Researcher: The target is RefZ, the forespore capture DNA-binding protein of Bacillus. What is the site like?

Modeller: It is mostly helical, with some loop. The structures and binding effects discussed here are all evaluated in silico, not measured.

Researcher: The target sequence is: MKEESWVMGVKKNRYKNNTKNEIIEAALLLFHANGYDGTSIRDIAAKAQTNPANIAYYFKNKAGLLEYCFIHYLEGYIRIIEAELDYLESGSAAPDQCLLSIMAGLLDFQNEHLLAARFVTREMSLDTTLNREVLTTYMAKESYYLRYVIERGISEGRLQKVHIPTFILQIKGLLNAPVFNVQYASELLYIPANDPYFQEQYKDQCIQLVSSFIQQKKLMPIL

The starting design, an 84-residue minibinder, is: MVERATDGDLKAEATLEGSRITVEVEMNGQEDELAYEVPEEQLENVTKKFRVLMWDAEGKLRYAEVTVEANKNRLRIDAELRRF

Here is the predicted structure of the unmutated complex.
Amino acid sequence: MKEESWVMGVKKNRYKNNTKNEIIEAALLLFHANGYDGTSIRDIAAKAQTNPANIAYYFKNKAGLLEYCFIHYLEGYIRIIEAELDYLESGSAAPDQCLLSIMAGLLDFQNEHLLAARFVTREMSLDTTLNREVLTTYMAKESYYLRYVIERGISEGRLQKVHIPTFILQIKGLLNAPVFNVQYASELLYIPANDPYFQEQYKDQCIQLVSSFIQQKKLMPIL
Amino acid sequence: MVERATDGDLKAEATLEGSRITVEVEMNGQEDELAYEVPEEQLENVTKKFRVLMWDAEGKLRYAEVTVEANKNRLRIDAELRRF
Repeated sequence: MKEESWVMGVKKNRYKNNTKNEIIEAALLLFHANGYDGTSIRDIAAKAQTNPANIAYYFKNKAGLLEYCFIHYLEGYIRIIEAELDYLESGSAAPDQCLLSIMAGLLDFQNEHLLAARFVTREMSLDTTLNREVLTTYMAKESYYLRYVIERGISEGRLQKVHIPTFILQIKGLLNAPVFNVQYASELLYIPANDPYFQEQYKDQCIQLVSSFIQQKKLMPIL
Repeated sequence: MVERATDGDLKAEATLEGSRITVEVEMNGQEDELAYEVPEEQLENVTKKFRVLMWDAEGKLRYAEVTVEANKNRLRIDAELRRF
């Protein structure tokens, strides 16, 4: 006889988040594969090796679970940026270092959470009302932080003058490309999205591209 | 108090004067300087990491990570050239 998973689930819910994370991962996998409408709570419970009542306890319903998937990923995403800003705010890194570390950290974060990154990036590109408030909240934080770093870098002479909204959009384009163009990369460029070698190569080239644009003096006047 | 560390061609120097830590780095003719003001209540034991952009000899962009450990009587420094 199977022991009371309900009792164990309830107790773990109070003190451990591993069950929540397993449900989130299962939901992301099924939402990505079958779409939101094509996925039931029962499907998610089976995939996560739990029961539907456990999911209802943590997330209330499928819409609440979807919202949590967004928030869970986006809070981690923003925390990467905030960690780099701590260096800038204390004076232990300059704005150009901060900007490049933000980009590198976000690429690493996306690569460590590739399924979530692909799901969230796709949903951000859709013109829908679903989760719009959540997306707007986190997008506003990101754009504010990037603007702050870039403006400070220009003021301190660490970055050249740029049209800041365009530059932010270009940075976002670089961050989104490997998670948005997975099929193109794998089928036509022979670059698997989950290959650590290509992930590192892409990151290195992004850092080089952006640093060249913001005018790193040492290598500029070779010829 | 002044302490120095190296990592290959990377040279780092930390200075503690009162509550102010200054870190200077040099590599291949590149140099940069950062400063951190330590809150007075943390002067008994502080560890702070500094990050400075550096181009390596092959023209690849790196950063120097300089770890400074300090108290009233001691200043220790470590330096490492790192990839992003």

Each step edits the template, the best design so far. What does V46→L + E69→I + R74→E do?

Modeller: Predicted affinity is lower. None of these strand positions steadily touches the target, yet the pose shifts. Binder K48 loses its hydrogen bond to target S90, and binder D32 approaches the like-charged target D96. Why the binder moves is unclear.

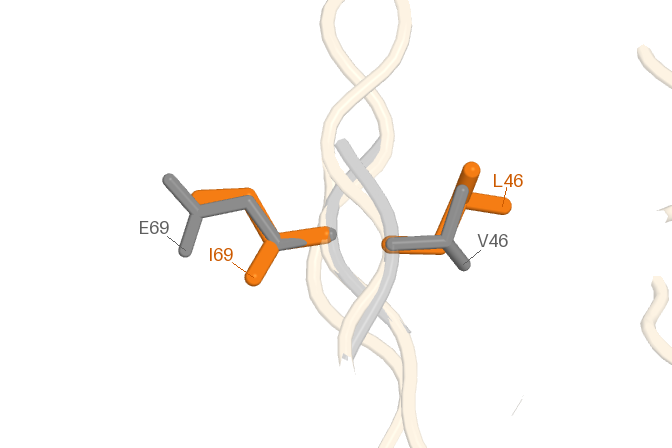
V46→L and E69→I, with the old binder laid onto the new pose; close-ups show old side chains gray, new ones orange and target residues blue, though none is near enough here. Each close-up shows one of several predicted models, with close polar atoms joined by dashes; some don't hold up in repeat predictions, and the text doesn't count them.

Researcher: And L75→I + D78→S?

Modeller: It ranks about the same. Both strand positions lack steady target contact before and after. The starting design remains the template.

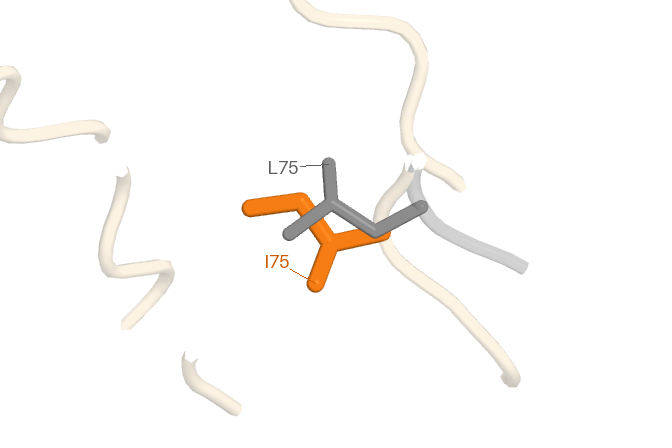
L75→I, with no target residue near enough to draw.

Researcher: What about K49→F + F50→L + R51→H?

Modeller: That ranks far worse, with no reliable pose. In the template, this stretch of strand lies against target S92, while binder R51 forms a salt bridge with target E84 and a hydrogen bond to target Y87. Histidine is shorter and mostly neutral, so probably cannot substitute, though its neighbors change too.

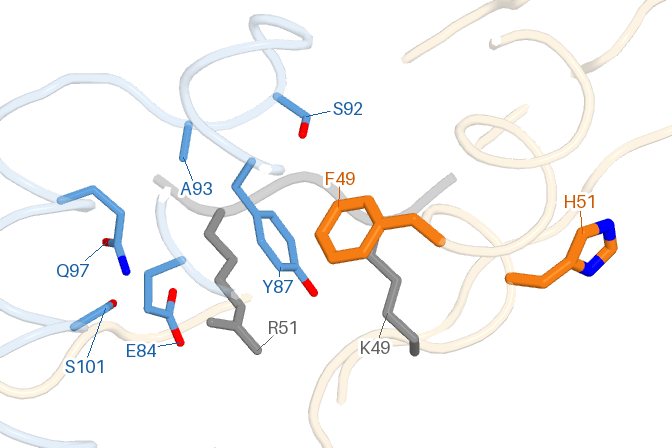
R51→H and K49→F laid onto the earlier pose, by target E84, Y87, S92 and Q97.

Researcher: How does A35→Q + K48→F + L61→M fare?

Modeller: It is expected to hurt badly, and again the placement is uncertain. Originally, binder A35 grazes target S90 and G91, K48 hydrogen-bonds to that serine, and L61 rests on target I207. A phenylalanine side chain cannot make that bond, which is one possible cause.

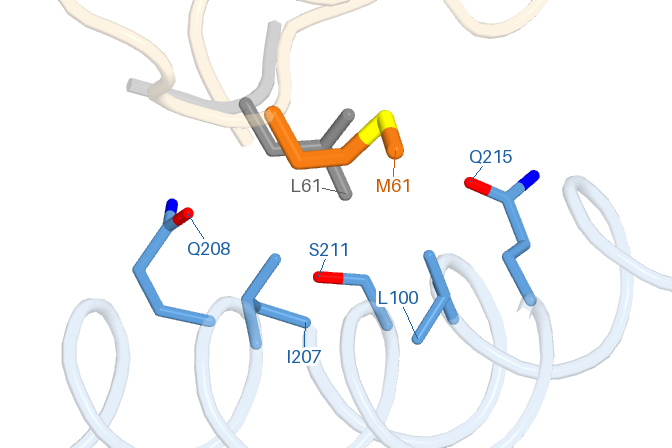
L61→M near target L100, I207, Q208 and S211.

Researcher: What happens with L61→P + N73→D?

Modeller: Predicted affinity is much higher, and this becomes the template. Where leucine meets target I207, proline also meets Q208 and S211. Its compact ring may let the strand settle against that helix. Binder loop position 73 makes no steady contact either way, so proline is the likelier cause, though it is not isolated.

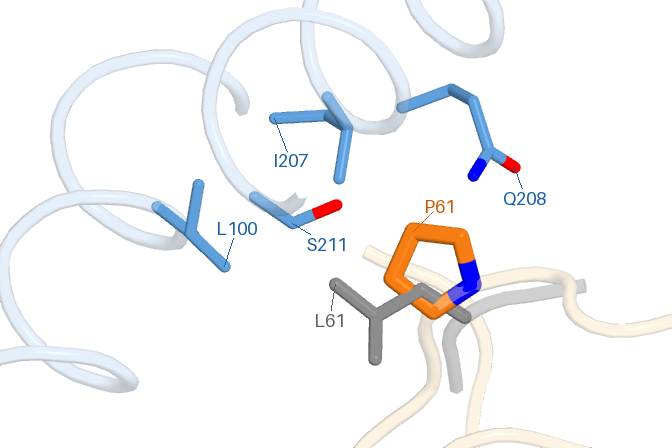
L61→P by target L100, I207, Q208 and S211.

Researcher: And P61→L + F84→M?

Modeller: The pair is computed to be strongly unfavorable, and the pose shifts. Leucine touches target D204 and I207 but gives up Q208 and S211. At the binder's tip, F84 nestles among target Q97, L100, S101 and I207, with its backbone bonded to target K203. Methionine touches only target A104, suggesting that the broad ring fits better.

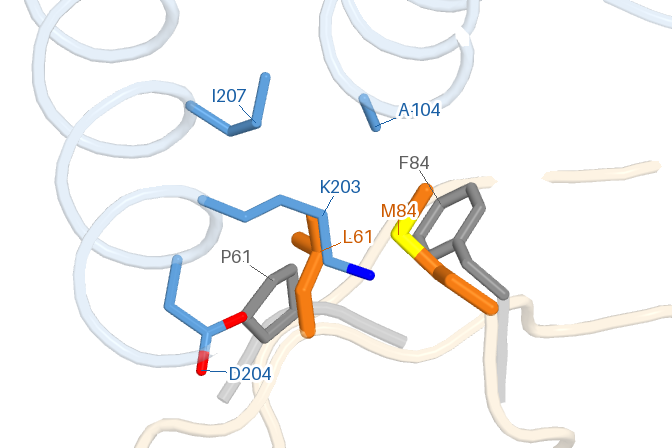
F84→M and P61→L by target A104, K203, D204 and I207, with the old binder laid onto the new pose.

Researcher: What comes of D32→N + L34→M + K48→I?

Modeller: It ranks far worse. Asparagine reduces the salt bridge with target R158 to a hydrogen bond. Methionine only brushes target G91, whereas leucine sits on S92 and A93. Isoleucine loses the lysine's bond to target S90. Any of these losses could contribute.

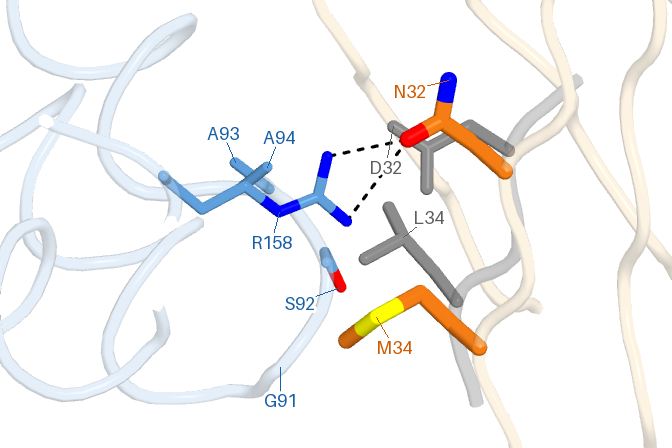
L34→M and D32→N by target G91, S92, A93, A94 and R158.

Researcher: How about Q42→E + K49→P + D78→S?

Modeller: These are expected to help, and all are carried into the template. Binder positions 42 and 78 make no steady contact. Like the lysine, P49 lies on target Y87 and bonds to target S92 through its backbone. Nearby, the binder's E33 backbone gains a bond to target R158 and L34 moves from target S92 to A94, while Y36 and F50 lose packing. Proline may reshape the strand, but no single edit can be credited.

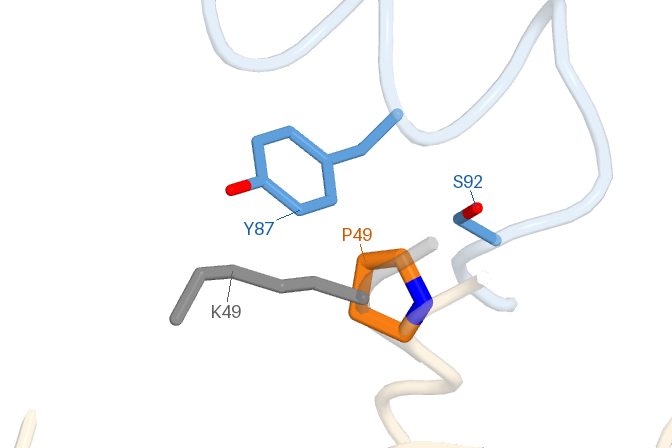
K49→P beside target Y87 and S92.

Researcher: What does I21→L + N71→T + R74→E give?

Modeller: Predicted affinity is essentially unchanged, so the template stays. None of these strand residues has a steady target partner. Binder R51 loses contact with target A93 and A94 at no apparent cost.

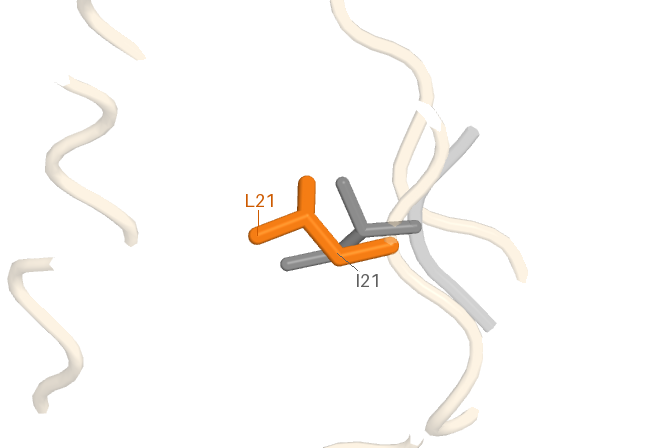
I21→L, with no target residue close enough to show.

Researcher: And L53→D + Y63→W + F84→K?

Modeller: The set ranks far worse and yields no trustworthy pose. In the template, binder L53 lies against target D96, Q97 and L100, Y63 against Q97, and F84 against Q97 and L100 among others. The edits put charges into this packed region, including an acid beside target D96, and enlarge a ring. Each plausibly disturbs the fit.

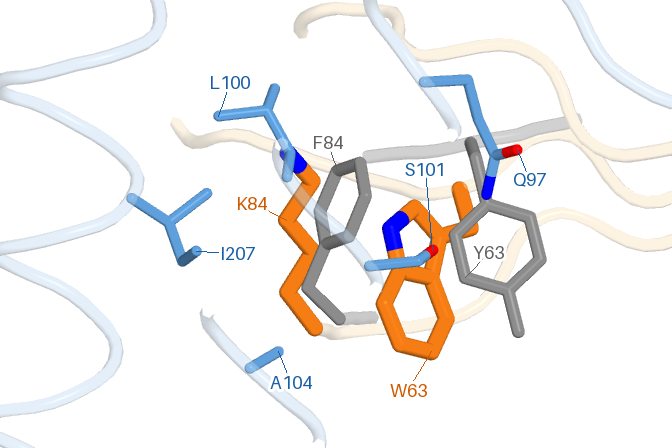
F84→K and Y63→W laid onto the earlier pose, by target Q97, L100, S101, A104 and I207.

Researcher: What about E31→V + N71→T + R74→E?

Modeller: It ranks about level with the template and is not kept. Binder position 31 adjoins the interface residue D32, but like the other edited positions it has no lasting target contact.

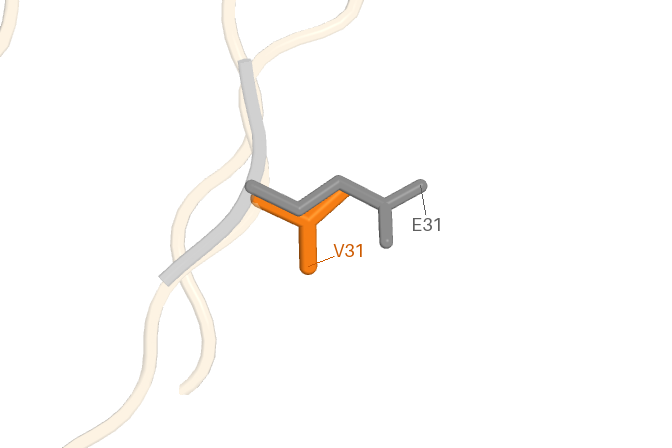
E31→V, with no target residue in drawing range.

Researcher: How does K48→S + R83→K do?

Modeller: It is computed to be unfavorable. Binder K48 hydrogen-bonds to target S92 and the backbone of S90, while serine only skims S92. Binder R51 also loses its bond to target Y87. In the binder's terminal loop, K83 keeps the arginine's salt bridges to target E200 and D204, so serine's short reach is the likelier problem.

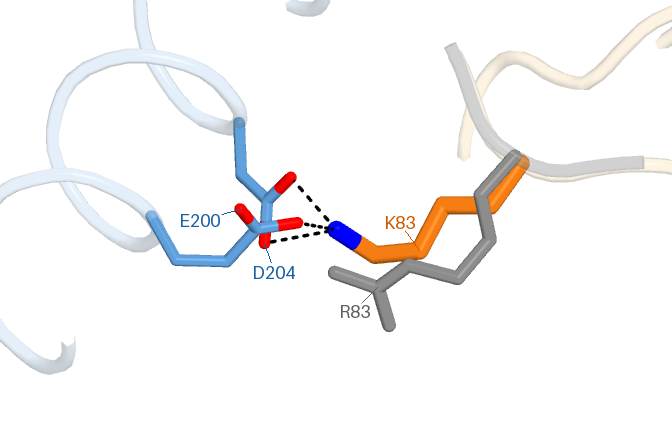
R83→K facing target E200 and D204.

Researcher: And F50→I + R51→F + R83→K?

Modeller: Predicted affinity is lower. Binder position 50 grazes the target loop either way, and K83 keeps its salt bridges. F51 retains packing on target Y87, A93 and Q97 and the backbone bond to S92. It loses the salt bridge to target E84 and the hydrogen bonds to Y87 and A94, suggesting that bulk alone cannot replace arginine.

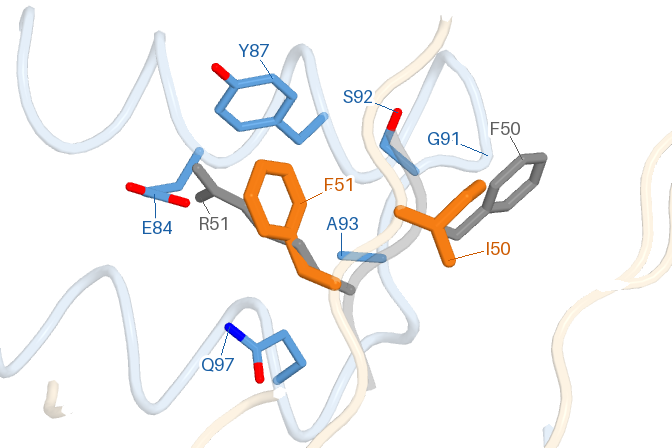
R51→F and F50→I by target E84, Y87, S92, A93 and Q97.

Researcher: What follows from E58→N + P61→L + R83→K?

Modeller: They are expected to hurt a great deal. Binder loop position 58 has no steady contact. Leucine again holds target I207 without Q208 or S211. K83 bridges only to target E200, although binder K60 picks up D204. The large drop in both steps restoring leucine strengthens the case for proline.

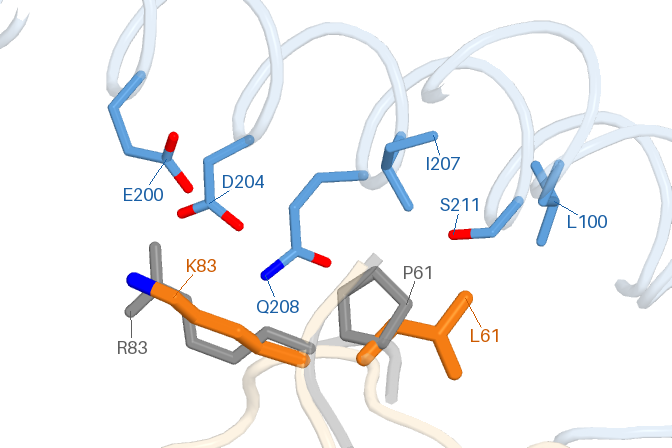
P61→L and R83→K by target E200, D204, I207, Q208 and S211.

Researcher: What about E3→A + E65→V?

Modeller: The ranking is much the same, and the template stands. Neither strand position holds the target before or after. Binder R51 loses its bond to target A94, and F84 its packing on target Q97, without evident penalty.

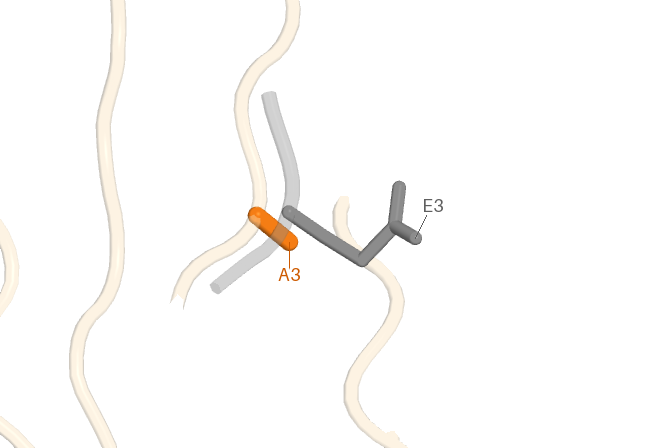
E3→A, with no target residue close enough to draw.

Researcher: And P49→Q + W55→Y?

Modeller: The pair is computed to be neutral. Glutamine keeps the backbone bond to target S92 and trades packing on Y87 for a hydrogen bond. The smaller tyrosine keeps target S211 but loses Q215. Binder L34, Y36 and F50 regain their earlier packing, so proline does not seem essential at 49.

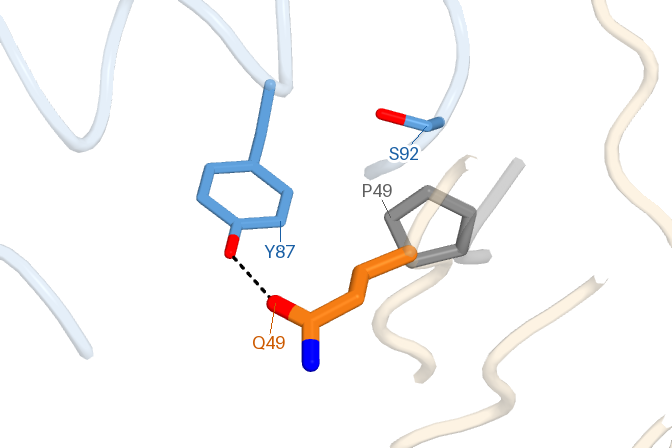
P49→Q beside target Y87 and S92.

Researcher: Which design is best overall?

Modeller: The one carrying Q42→E + K49→P + L61→P + N73→D + D78→S. It ranks far better than the start, and its interface is predicted with confidence.

Its sequence is: MVERATDGDLKAEATLEGSRITVEVEMNGQEDELAYEVPEEELENVTKPFRVLMWDAEGKPRYAEVTVEANKDRLRISAELRRF

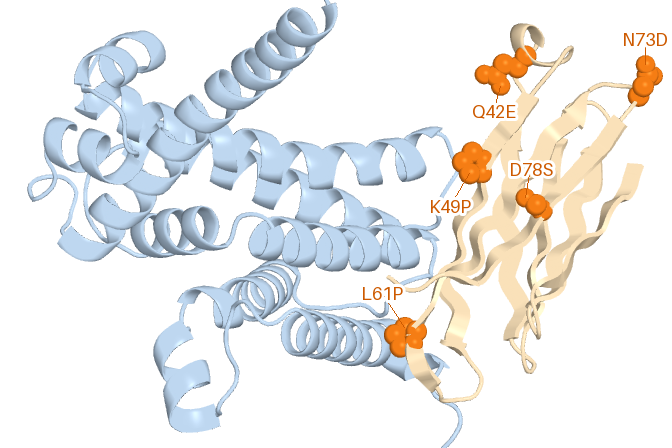
The final complex, with the target pale blue, the binder pale orange and side chains that differ from the start as orange spheres.

Researcher: What does this target want from a binder?

Modeller: The predictions favor a compact proline at binder position 61, against target I207, Q208 and S211. Beside it, they favor leucine at 53 and an aromatic ring at 84, both on target L100. Long, positive side chains suit binder position 48, reaching target S90 and S92, and position 51, reaching target E84 and Y87. The best design also sets binder D32 against target R158, L34 against target A93 and A94, and R83 against target E200 and D204. Binder positions 49 and 55 appear more tolerant.

The predictions argue against leucine at binder 61, charges at 53 or 84, and short or nonpolar replacements at 48 or 51. Because the edits come in groups, each single-position preference remains an inference.